# Mutating a minibinder against Photobacterium DNAase

The target is a DNAase from Photobacterium: MSEITFHVVRAGTPDIHSHLSRLAEAFVSVHDGDADYSDMLDGIHSGEVSVYHLTGDGVDLTLAGEIVDDAYFIWAVCGRGLRPAIAELSRRVSELGLSALTCGTGKPSAARLYRQALGAVTTHTDEHTNGQQTTWHRLEVVHG

The starting binder, which is the first reference: SRVRRRIYNLASRLIALAREKGQKLDFMRIVSGDGRIRFEVSYSEELDEEIRELIRRIEELARQ

Backbone model:
């Protein structure tokens, strides 16, 4: 039996710094990346954003997320084993009664990965005034 | 900016809800920068009330 473990990474513990450093890569060279990273840190401090270290079954991945309306918004994810990790996260999000996973990316390669490997749908594009774009993705979760 | 993330999530829900109800938008576009967000939407059919309410919510957030 294969299993992925979600380890809660708590603010105020020493190990969070390495996980935050890992997640910071998601914000490099994207529109408003520094401001978004700072907003994520504020959310982690307030408790609105949760940080998990997912391990097991070929997975080693740090994930930060937040419940926003009917969806679990993924602020950032870094590491390996994304597909099995998202499959397990989808099950857990469905158990909470949420409808979907959502995320945005300014990186076309990540957008292709989300569509092709995870089956997420690109729902819209935010065009920024500096010429960069953020694509938004939604993965419906199965209930029942 | 948490308002921006709410707008993005609500926009994704808008697209999903329109698909569920078999209705279509002509286009939906979000343009952001310099601390401002513009939400543009166009449709030619009379939309379901839930879809119209969601559009109003997004428009109100974008005006902030």
């Amino acid at each position: 039996m294969s299993e992925i473990t979600f380890h809660v990474v708590r603010a105020g513990t020493p190990d969070i710094h390495s996980h935050l450093s890992r997640l910071a890569e998601a914000f490099v060279s994207v529109h408003d990346g520094d401001a978004d990273y700072s907003d994520m840190l504020d959310g982690i401090h307030s408790g609105e954003v949760s940080v998990y270290h997912l391990t097991g079954d070929g997975v080693d991945l740090t994930l930060a997320g937040e419940i926003v309306d009917d969806a679990y918004f993924i602020w950032a994810v870094c590491g390996r084993g994304l597909r099995p990790a998202i499959a397990e996260l989808s099950r857990r999000v469905s158990e909470l009664g949420l409808s979907a996973l959502t995320c945005g990316t300014g990186k076309p390669s990540a957008a292709r990965l989300y569509r092709q490997a995870l089956g997420a749908v690109t729902t819209h594009t935010d065009e920024h005034t500096n010429g960069q774009q953020t694509t938004w993705h939604r993965l419906e979760v199965v209930h029942g | 900016s948490r308002v921006r993330r709410r707008i993005y999530n609500l926009a994704s829900r808008l697209i999903a809800l329109a698909r569920e109800k078999g209705q279509k938008l002509d286009f939906m576009r979000i343009v952001s920068g310099d601390g401002r967000i513009r939400f543009e939407v166009s449709y030619s059919e009379e939309l379901d009330e839930e879809i119209r309410e969601l559009i109003r919510r997004i428009e109100e957030l974008a005006r902030q």

All structures and binding changes here are computed predictions, not experimental observations.

## Asn9Trp+Arg57Lys

Binder Asn9, in helix 1, rests against target Val68 and hydrogen-bonds to Thr102; binder Arg57, in helix 2, grazes target Asp69. Should Asn9Trp+Arg57Lys be a priority to make?

No, predicted binding falls, and the variant has no reliable placement on the target. Tryptophan may be too bulky here, though the two mutations are not tested separately.

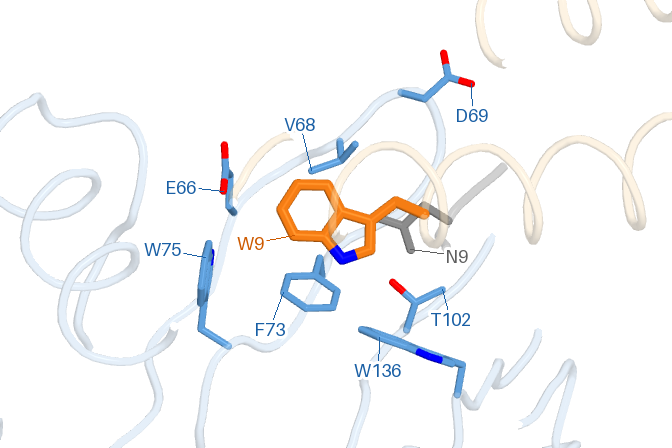
Asn9Trp, with the old side chain in gray, the new in orange, and target residues including Val68, Phe73 and Thr102 in blue. Only one of the repeated predictions is pictured each time, with dashes for its possible hydrogen bonds; the text counts only contacts that most of the models share.

## Arg29Glu+Ser32Gly

On binder strand 1, Arg29 brushes target Glu127, while Ser32 hydrogen-bonds to target Asp126 and His128 and pairs backbones with Glu127 and Thr129. Does Arg29Glu+Ser32Gly strengthen, weaken or preserve predicted binding?

It weakens it, by this estimate, and no clear bound arrangement emerges. Glutamate may repel the acidic target loop, and flexible glycine may loosen the pairing.

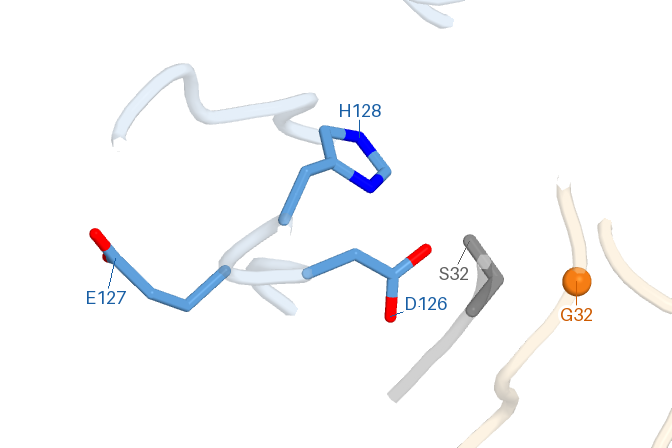
Ser32Gly beside target Asp126, Glu127 and His128.

## Arg29Leu+Asp34Asn

Binder Arg29 and loop residue Asp34 only skim target Glu127 and Thr129, respectively. For Arg29Leu+Asp34Asn, what is the direction of any change in binding?

Downward: modelled binding deteriorates, and the docking is uncertain. Such faint original contacts do not explain the loss.

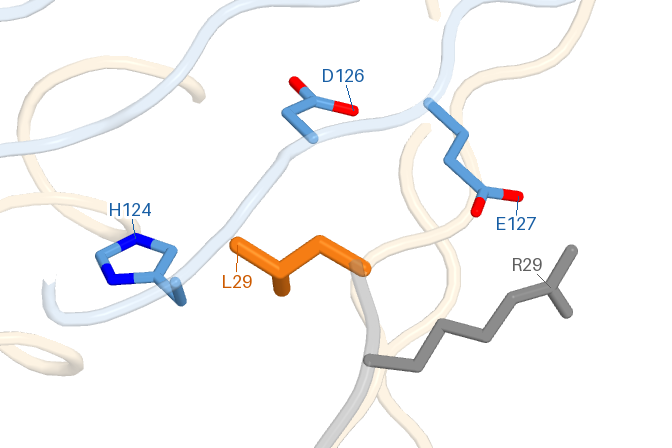
Arg29Leu, overlaid on the reference pose, near target His124, Asp126 and Glu127.

## Asn9Ile+Ala16Gly

Along binder helix 1, Asn9 meets target Val68 and Thr102, and Ala16 lies against target Arg138. In which direction does Asn9Ile+Ala16Gly push binding?

Downward, the model predicts, with no dependable structure for the complex. Glycine may destabilize the helix and give up packing, or isoleucine may fit poorly.

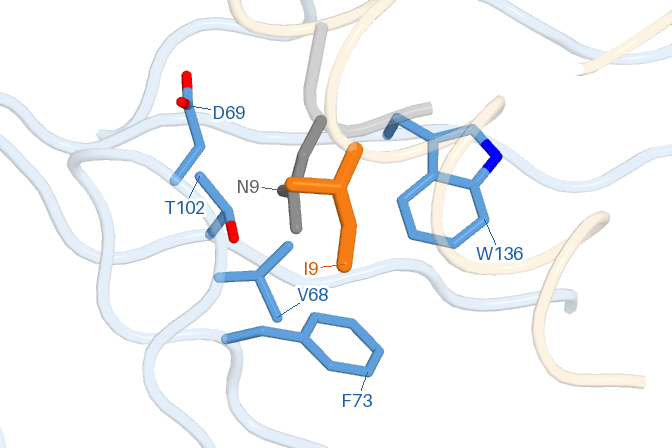
Asn9Ile among target Val68, Phe73 and Thr102.

## Ile30His+Ser32Thr

Binder Ile30 sits against target His124 and Asp126 and, like its strand neighbor Ser32, pairs backbones with target Glu127. Suppose Ile30His+Ser32Thr were present. Would the binder become poorer?

Yes, it is predicted to be poorer, and its position is unresolved. Either polar histidine or the added branch of threonine could disturb the strand's fit.

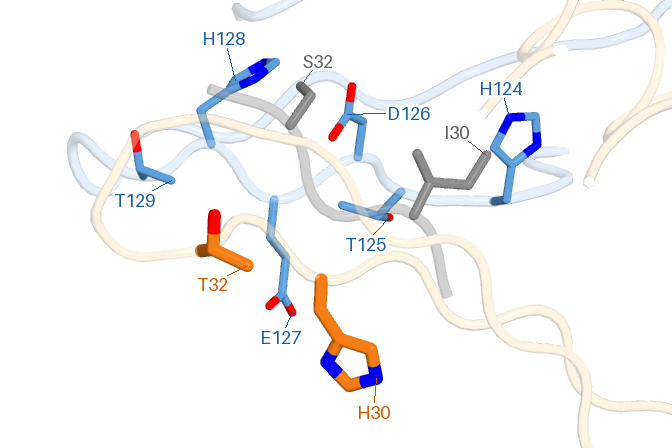
Ile30His+Ser32Thr, overlaid on the reference pose, along target His124 through Thr129.

## Ser12Asp

Binder Ser12, in helix 1, nestles against target Thr123 and Arg138, hydrogen-bonding to the latter. Is Ser12Asp likely to reinforce the interaction?

No, it is expected to undermine it, and no trustworthy pose results. A salt bridge to target Arg138 looks plausible, but aspartate may be too large or too costly to strip of water here.

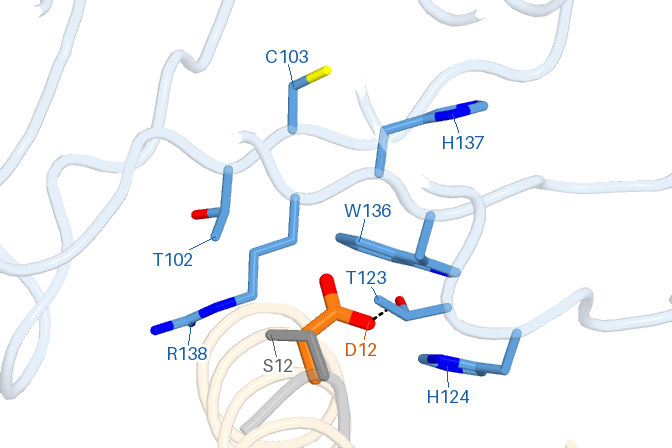
Ser12Asp near target Thr123, Trp136 and Arg138.

## Arg2Ala+Ile15Glu

In binder helix 1, Arg2 forms a salt bridge with target Glu48, and Ile15 leans on target Thr123. Does Arg2Ala+Ile15Glu deserve priority?

No, computed binding falls, and the model cannot place the variant with confidence. Losing the bridge, losing nonpolar packing and shifting charge toward negative against an acidic surface could all contribute.

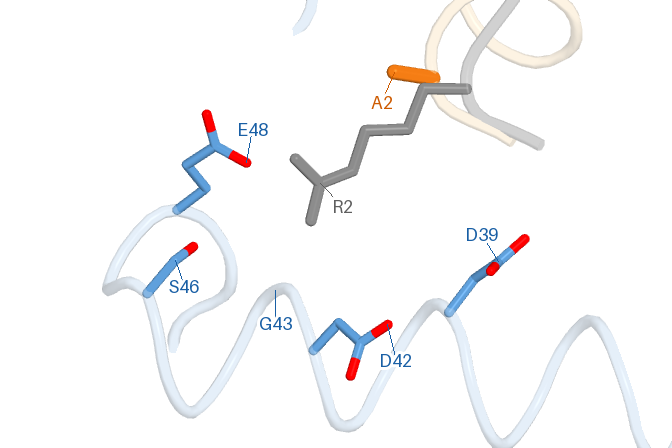
Arg2Ala near target Asp39, Asp42 and Glu48.

## Arg13Trp

Binder Arg13 reaches from helix 1 to lie against target Asp70. What is the best estimate of how Arg13Trp affects binding?

It weakens predicted binding and leaves the bound geometry unclear. A rigid, uncharged ring probably suits this acidic loop less than a flexible, positive side chain.

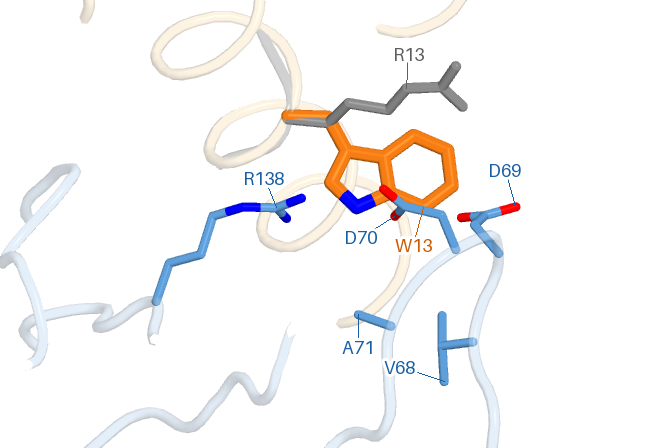
Arg13Trp, overlaid on the reference pose, near target Asp69, Asp70 and Arg138.

## Arg5Gln

Binder Arg5, in helix 1, forms a salt bridge with target Asp36 and lies across Phe73 and Trp75. Which way, if any, does binding change with Arg5Gln?

Downward: predicted binding deteriorates, with no convincing pose. Glutamine presumably gives up the charge without offering the aromatic rings better nonpolar packing in return.

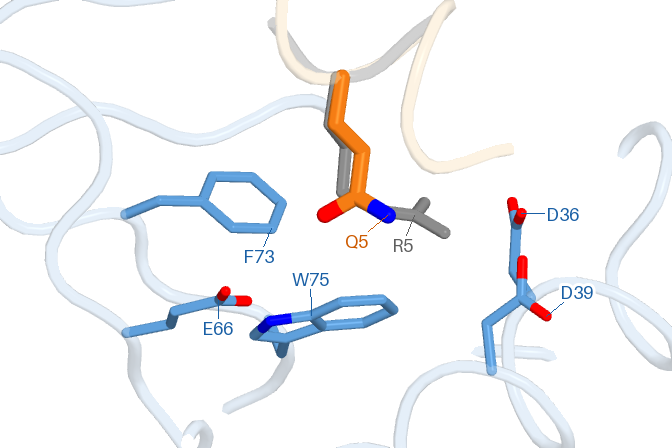
Arg5Gln, overlaid on the reference pose, near target Asp36, Phe73 and Trp75.

## Asn9Val+Ala16Val

Binder Asn9 touches target Val68 and hydrogen-bonds to Thr102, while binder Ala16 contacts target Arg138. Where does Asn9Val+Ala16Val push binding?

Upward, in the prediction, and this variant becomes the reference. Binder Val9 keeps the Val68 contact without the hydrogen bond, and binder Val16 reaches target Glu140 as well as Arg138. Compact nonpolar side chains may fill these sites better, although neither valine can be credited alone.

Elsewhere, binder Arg13 replaces Arg6 in bridging to target Asp69 and also meets Arg138. Binder Ser12 shifts its hydrogen bond to target Thr123, and binder Ser32 loses its backbone bond to target Asp126.

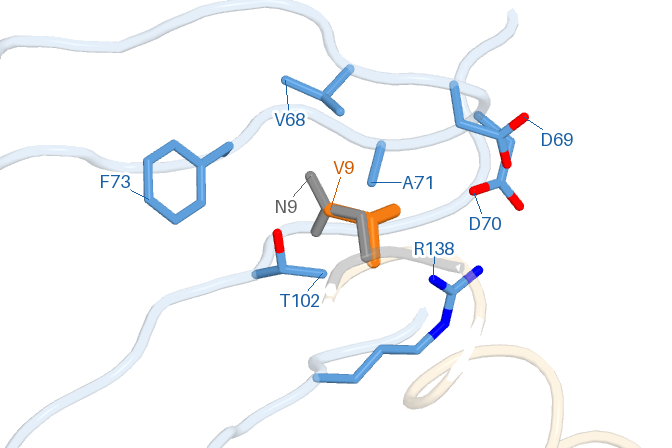
Asn9Val among target Val68, Phe73 and Thr102.

## Arg5Ile+Ser32Gln

Binder Arg5 now bridges to target Glu66 while covering Phe73 and Trp75; binder Ser32 hydrogen-bonds along the target loop from Asp126 to Thr129. Would Arg5Ile+Ser32Gln make a poorer binder?

No, a better one by prediction, and both mutations join the reference. Binder Ile5 keeps both aromatic contacts, while Gln32 has no consistent partner in this model. Binder Ala11 and Ser12 lose some packing, and Ile30 loses its backbone pairing. Isoleucine may suit the aromatic patch enough to outweigh these losses, but its effect is not isolated.

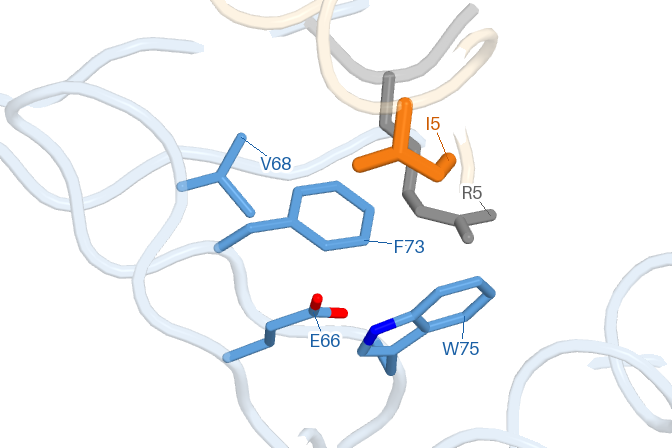
Arg5Ile beside target Glu66, Val68, Phe73 and Trp75.

## Tyr8His

Binder Tyr8, in helix 1, presses against target His124, Asp126 and Trp136 and hydrogen-bonds to Asp126. Is the interaction likely to be reinforced by Tyr8His?

Yes, the predicted gain is large, making this the new reference. Binder His8 hydrogen-bonds to target His124, Asp126 and Trp136, so its smaller ring, able to donate and accept hydrogen bonds, seems to match the site better. Binder Ser12 regains its packing against target Arg138. At target Glu127, binder Ile30 recovers its backbone pairing and Arg29 adds a salt bridge.

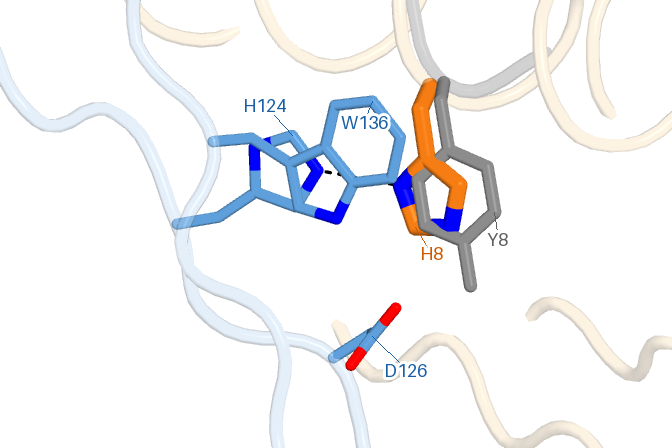
Tyr8His beside target His124, Asp126 and Trp136.

## Arg19Met+Arg57Glu

Binder Arg19, in helix 1, lightly contacts target Val121, Thr122 and Thr123, and binder Arg57 now forms a salt bridge with target Asp69. Should Arg19Met+Arg57Glu be prioritized?

No, predicted binding falls sharply. The binder docks differently, with Met19 against target Tyr52, Arg92 and Leu96, and binder Glu57 making no lasting contact. Reversing the charge beside target Asp69 may disfavor the original pose, though methionine could also contribute.

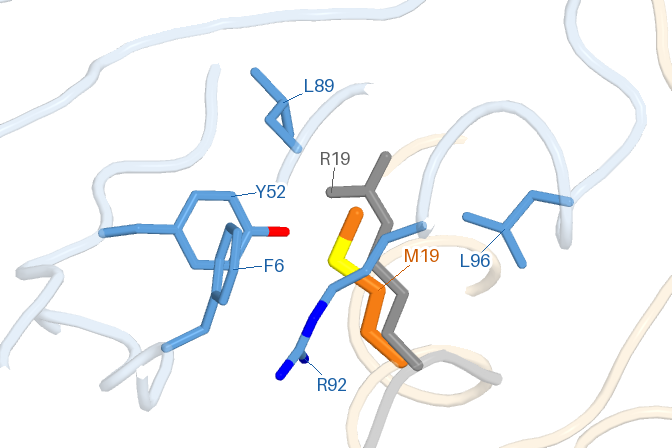
Arg19Met, with the reference overlaid on the variant's pose, near target Tyr52, Arg92 and Leu96.

## Arg13Lys

Binder Arg13 forms salt bridges with target Asp69 and Asp70 and rests against Asp70 and Arg138. Does Arg13Lys strengthen, weaken or preserve binding?

It roughly preserves it, by the computed estimate, and the reference stays. Lysine makes the same contacts, suggesting that a long, positive side chain is what matters.

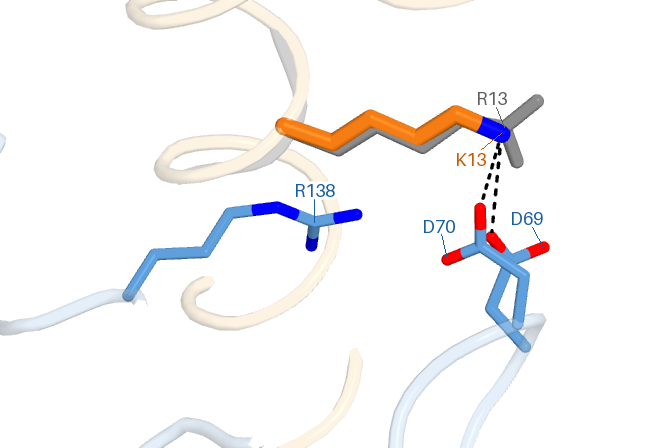
Arg13Lys beside target Asp69, Asp70 and Arg138.

## Ser1Ala+Leu10Gln

The backbone of the binder's terminal Ser1 hydrogen-bonds to target Asp39, and binder Leu10, in helix 1, touches target Asp69. In what direction does binding move for Ser1Ala+Leu10Gln?

No clear change is predicted, so neither mutation is kept. Binder Ala1 bonds through its backbone to target Glu48 and touches Val68, while binder Gln10 adds a hydrogen bond to target Asp69. Binder Arg4 and Arg6 gain salt bridges, but Val9, Ser12 and Arg13 give up contacts. The exchanges appear to cancel.

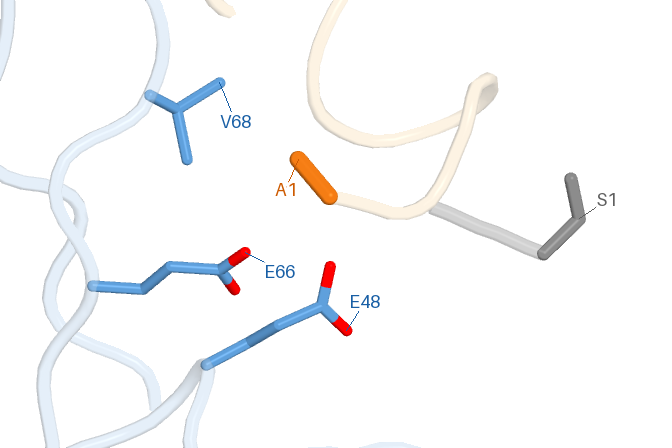
Ser1Ala, with the reference overlaid on the variant's pose, near target Glu48, Glu66 and Val68.

## Ala11Asn

Binder Ala11, in helix 1, only just reaches target His124. Which way does Ala11Asn push binding?

Downward, according to the model. Binder Asn11 packs against target His124 and hydrogen-bonds to it, but binder His8 loses packing against target Asp126, and binder Arg29 and Ile30 lose their bonds to target Glu127. The larger side chain may nudge its neighbors off the loop.

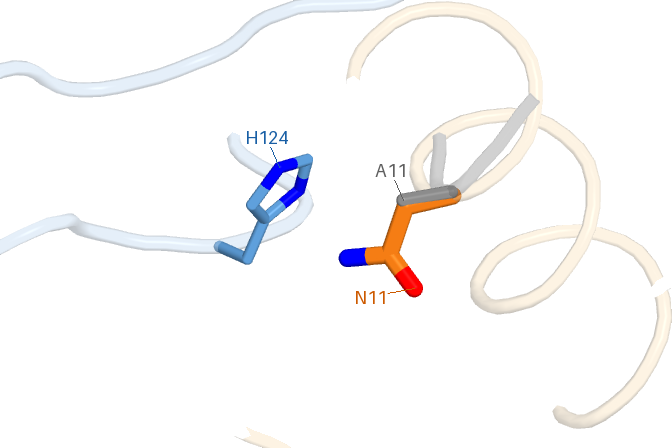
Ala11Asn beside target His124.

## His8Tyr+Arg29Lys

Binder His8 hydrogen-bonds to target His124, Asp126 and Trp136, and binder Arg29 bridges to target Glu127. With His8Tyr+Arg29Lys present, would the binder be poorer?

Yes, far poorer in the prediction. Binder Tyr8 still packs into the site but hydrogen-bonds only to target Asp126. Binder Lys29 holds no stable contact, and Ile30 and Val31 lose contacts with target Glu127. Tyrosine is probably the main cause, since the opposite mutation alone gives a large predicted gain.

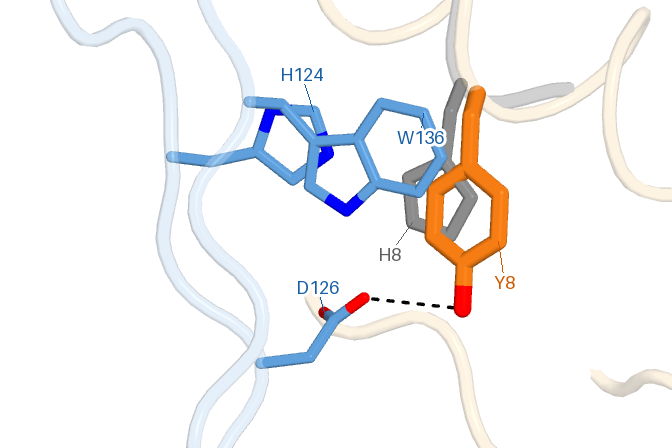
His8Tyr beside target His124, Asp126 and Trp136.

## Arg5Ile+Tyr8His+Asn9Val+Ala16Val+Ser32Gln

The best design overall carries these mutations and is predicted to bind far better than the start, with a confidently modelled interface: SRVRIRIHVLASRLIVLAREKGQKLDFMRIVQGDGRIRFEVSYSEELDEEIRELIRRIEELARQ

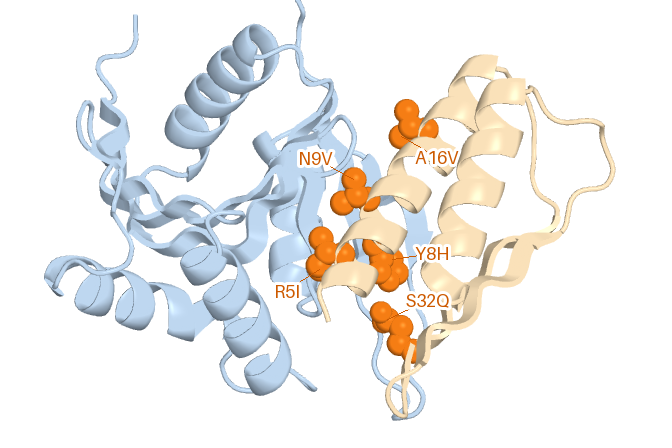
The whole final complex, with the target in pale blue, the binder in pale orange and side chains that differ from the start as orange spheres.

The predictions favor a binder whose first helix combines nonpolar packing with well-placed hydrogen bonds. The clearest preference is histidine at binder position 8, facing target His124, Asp126 and Trp136. Isoleucine at binder position 5 and valine at 9 cover target Val68, Phe73 and Trp75, and valine at 16 meets target Arg138, though each is supported only by paired mutations. Small residues appear to suit binder positions 11 and 12.

Around this core, the models favor positive side chains facing target acids: arginine or lysine at binder position 13 and, less certainly, arginine at 2, 29 and 57. Binder positions 30 and 32 pair their backbones with target Glu127 and Thr129 in the final model, where binder Gln32 also hydrogen-bonds to target Asp126.

On the binder, the predictions argue against glutamine at 5, tyrosine at 8, asparagine at 11, aspartate at 12 and tryptophan at 13. More tentatively, they discourage great bulk at 9, glycine in the contacting helix or strand, and negative charges facing the target's acidic loops.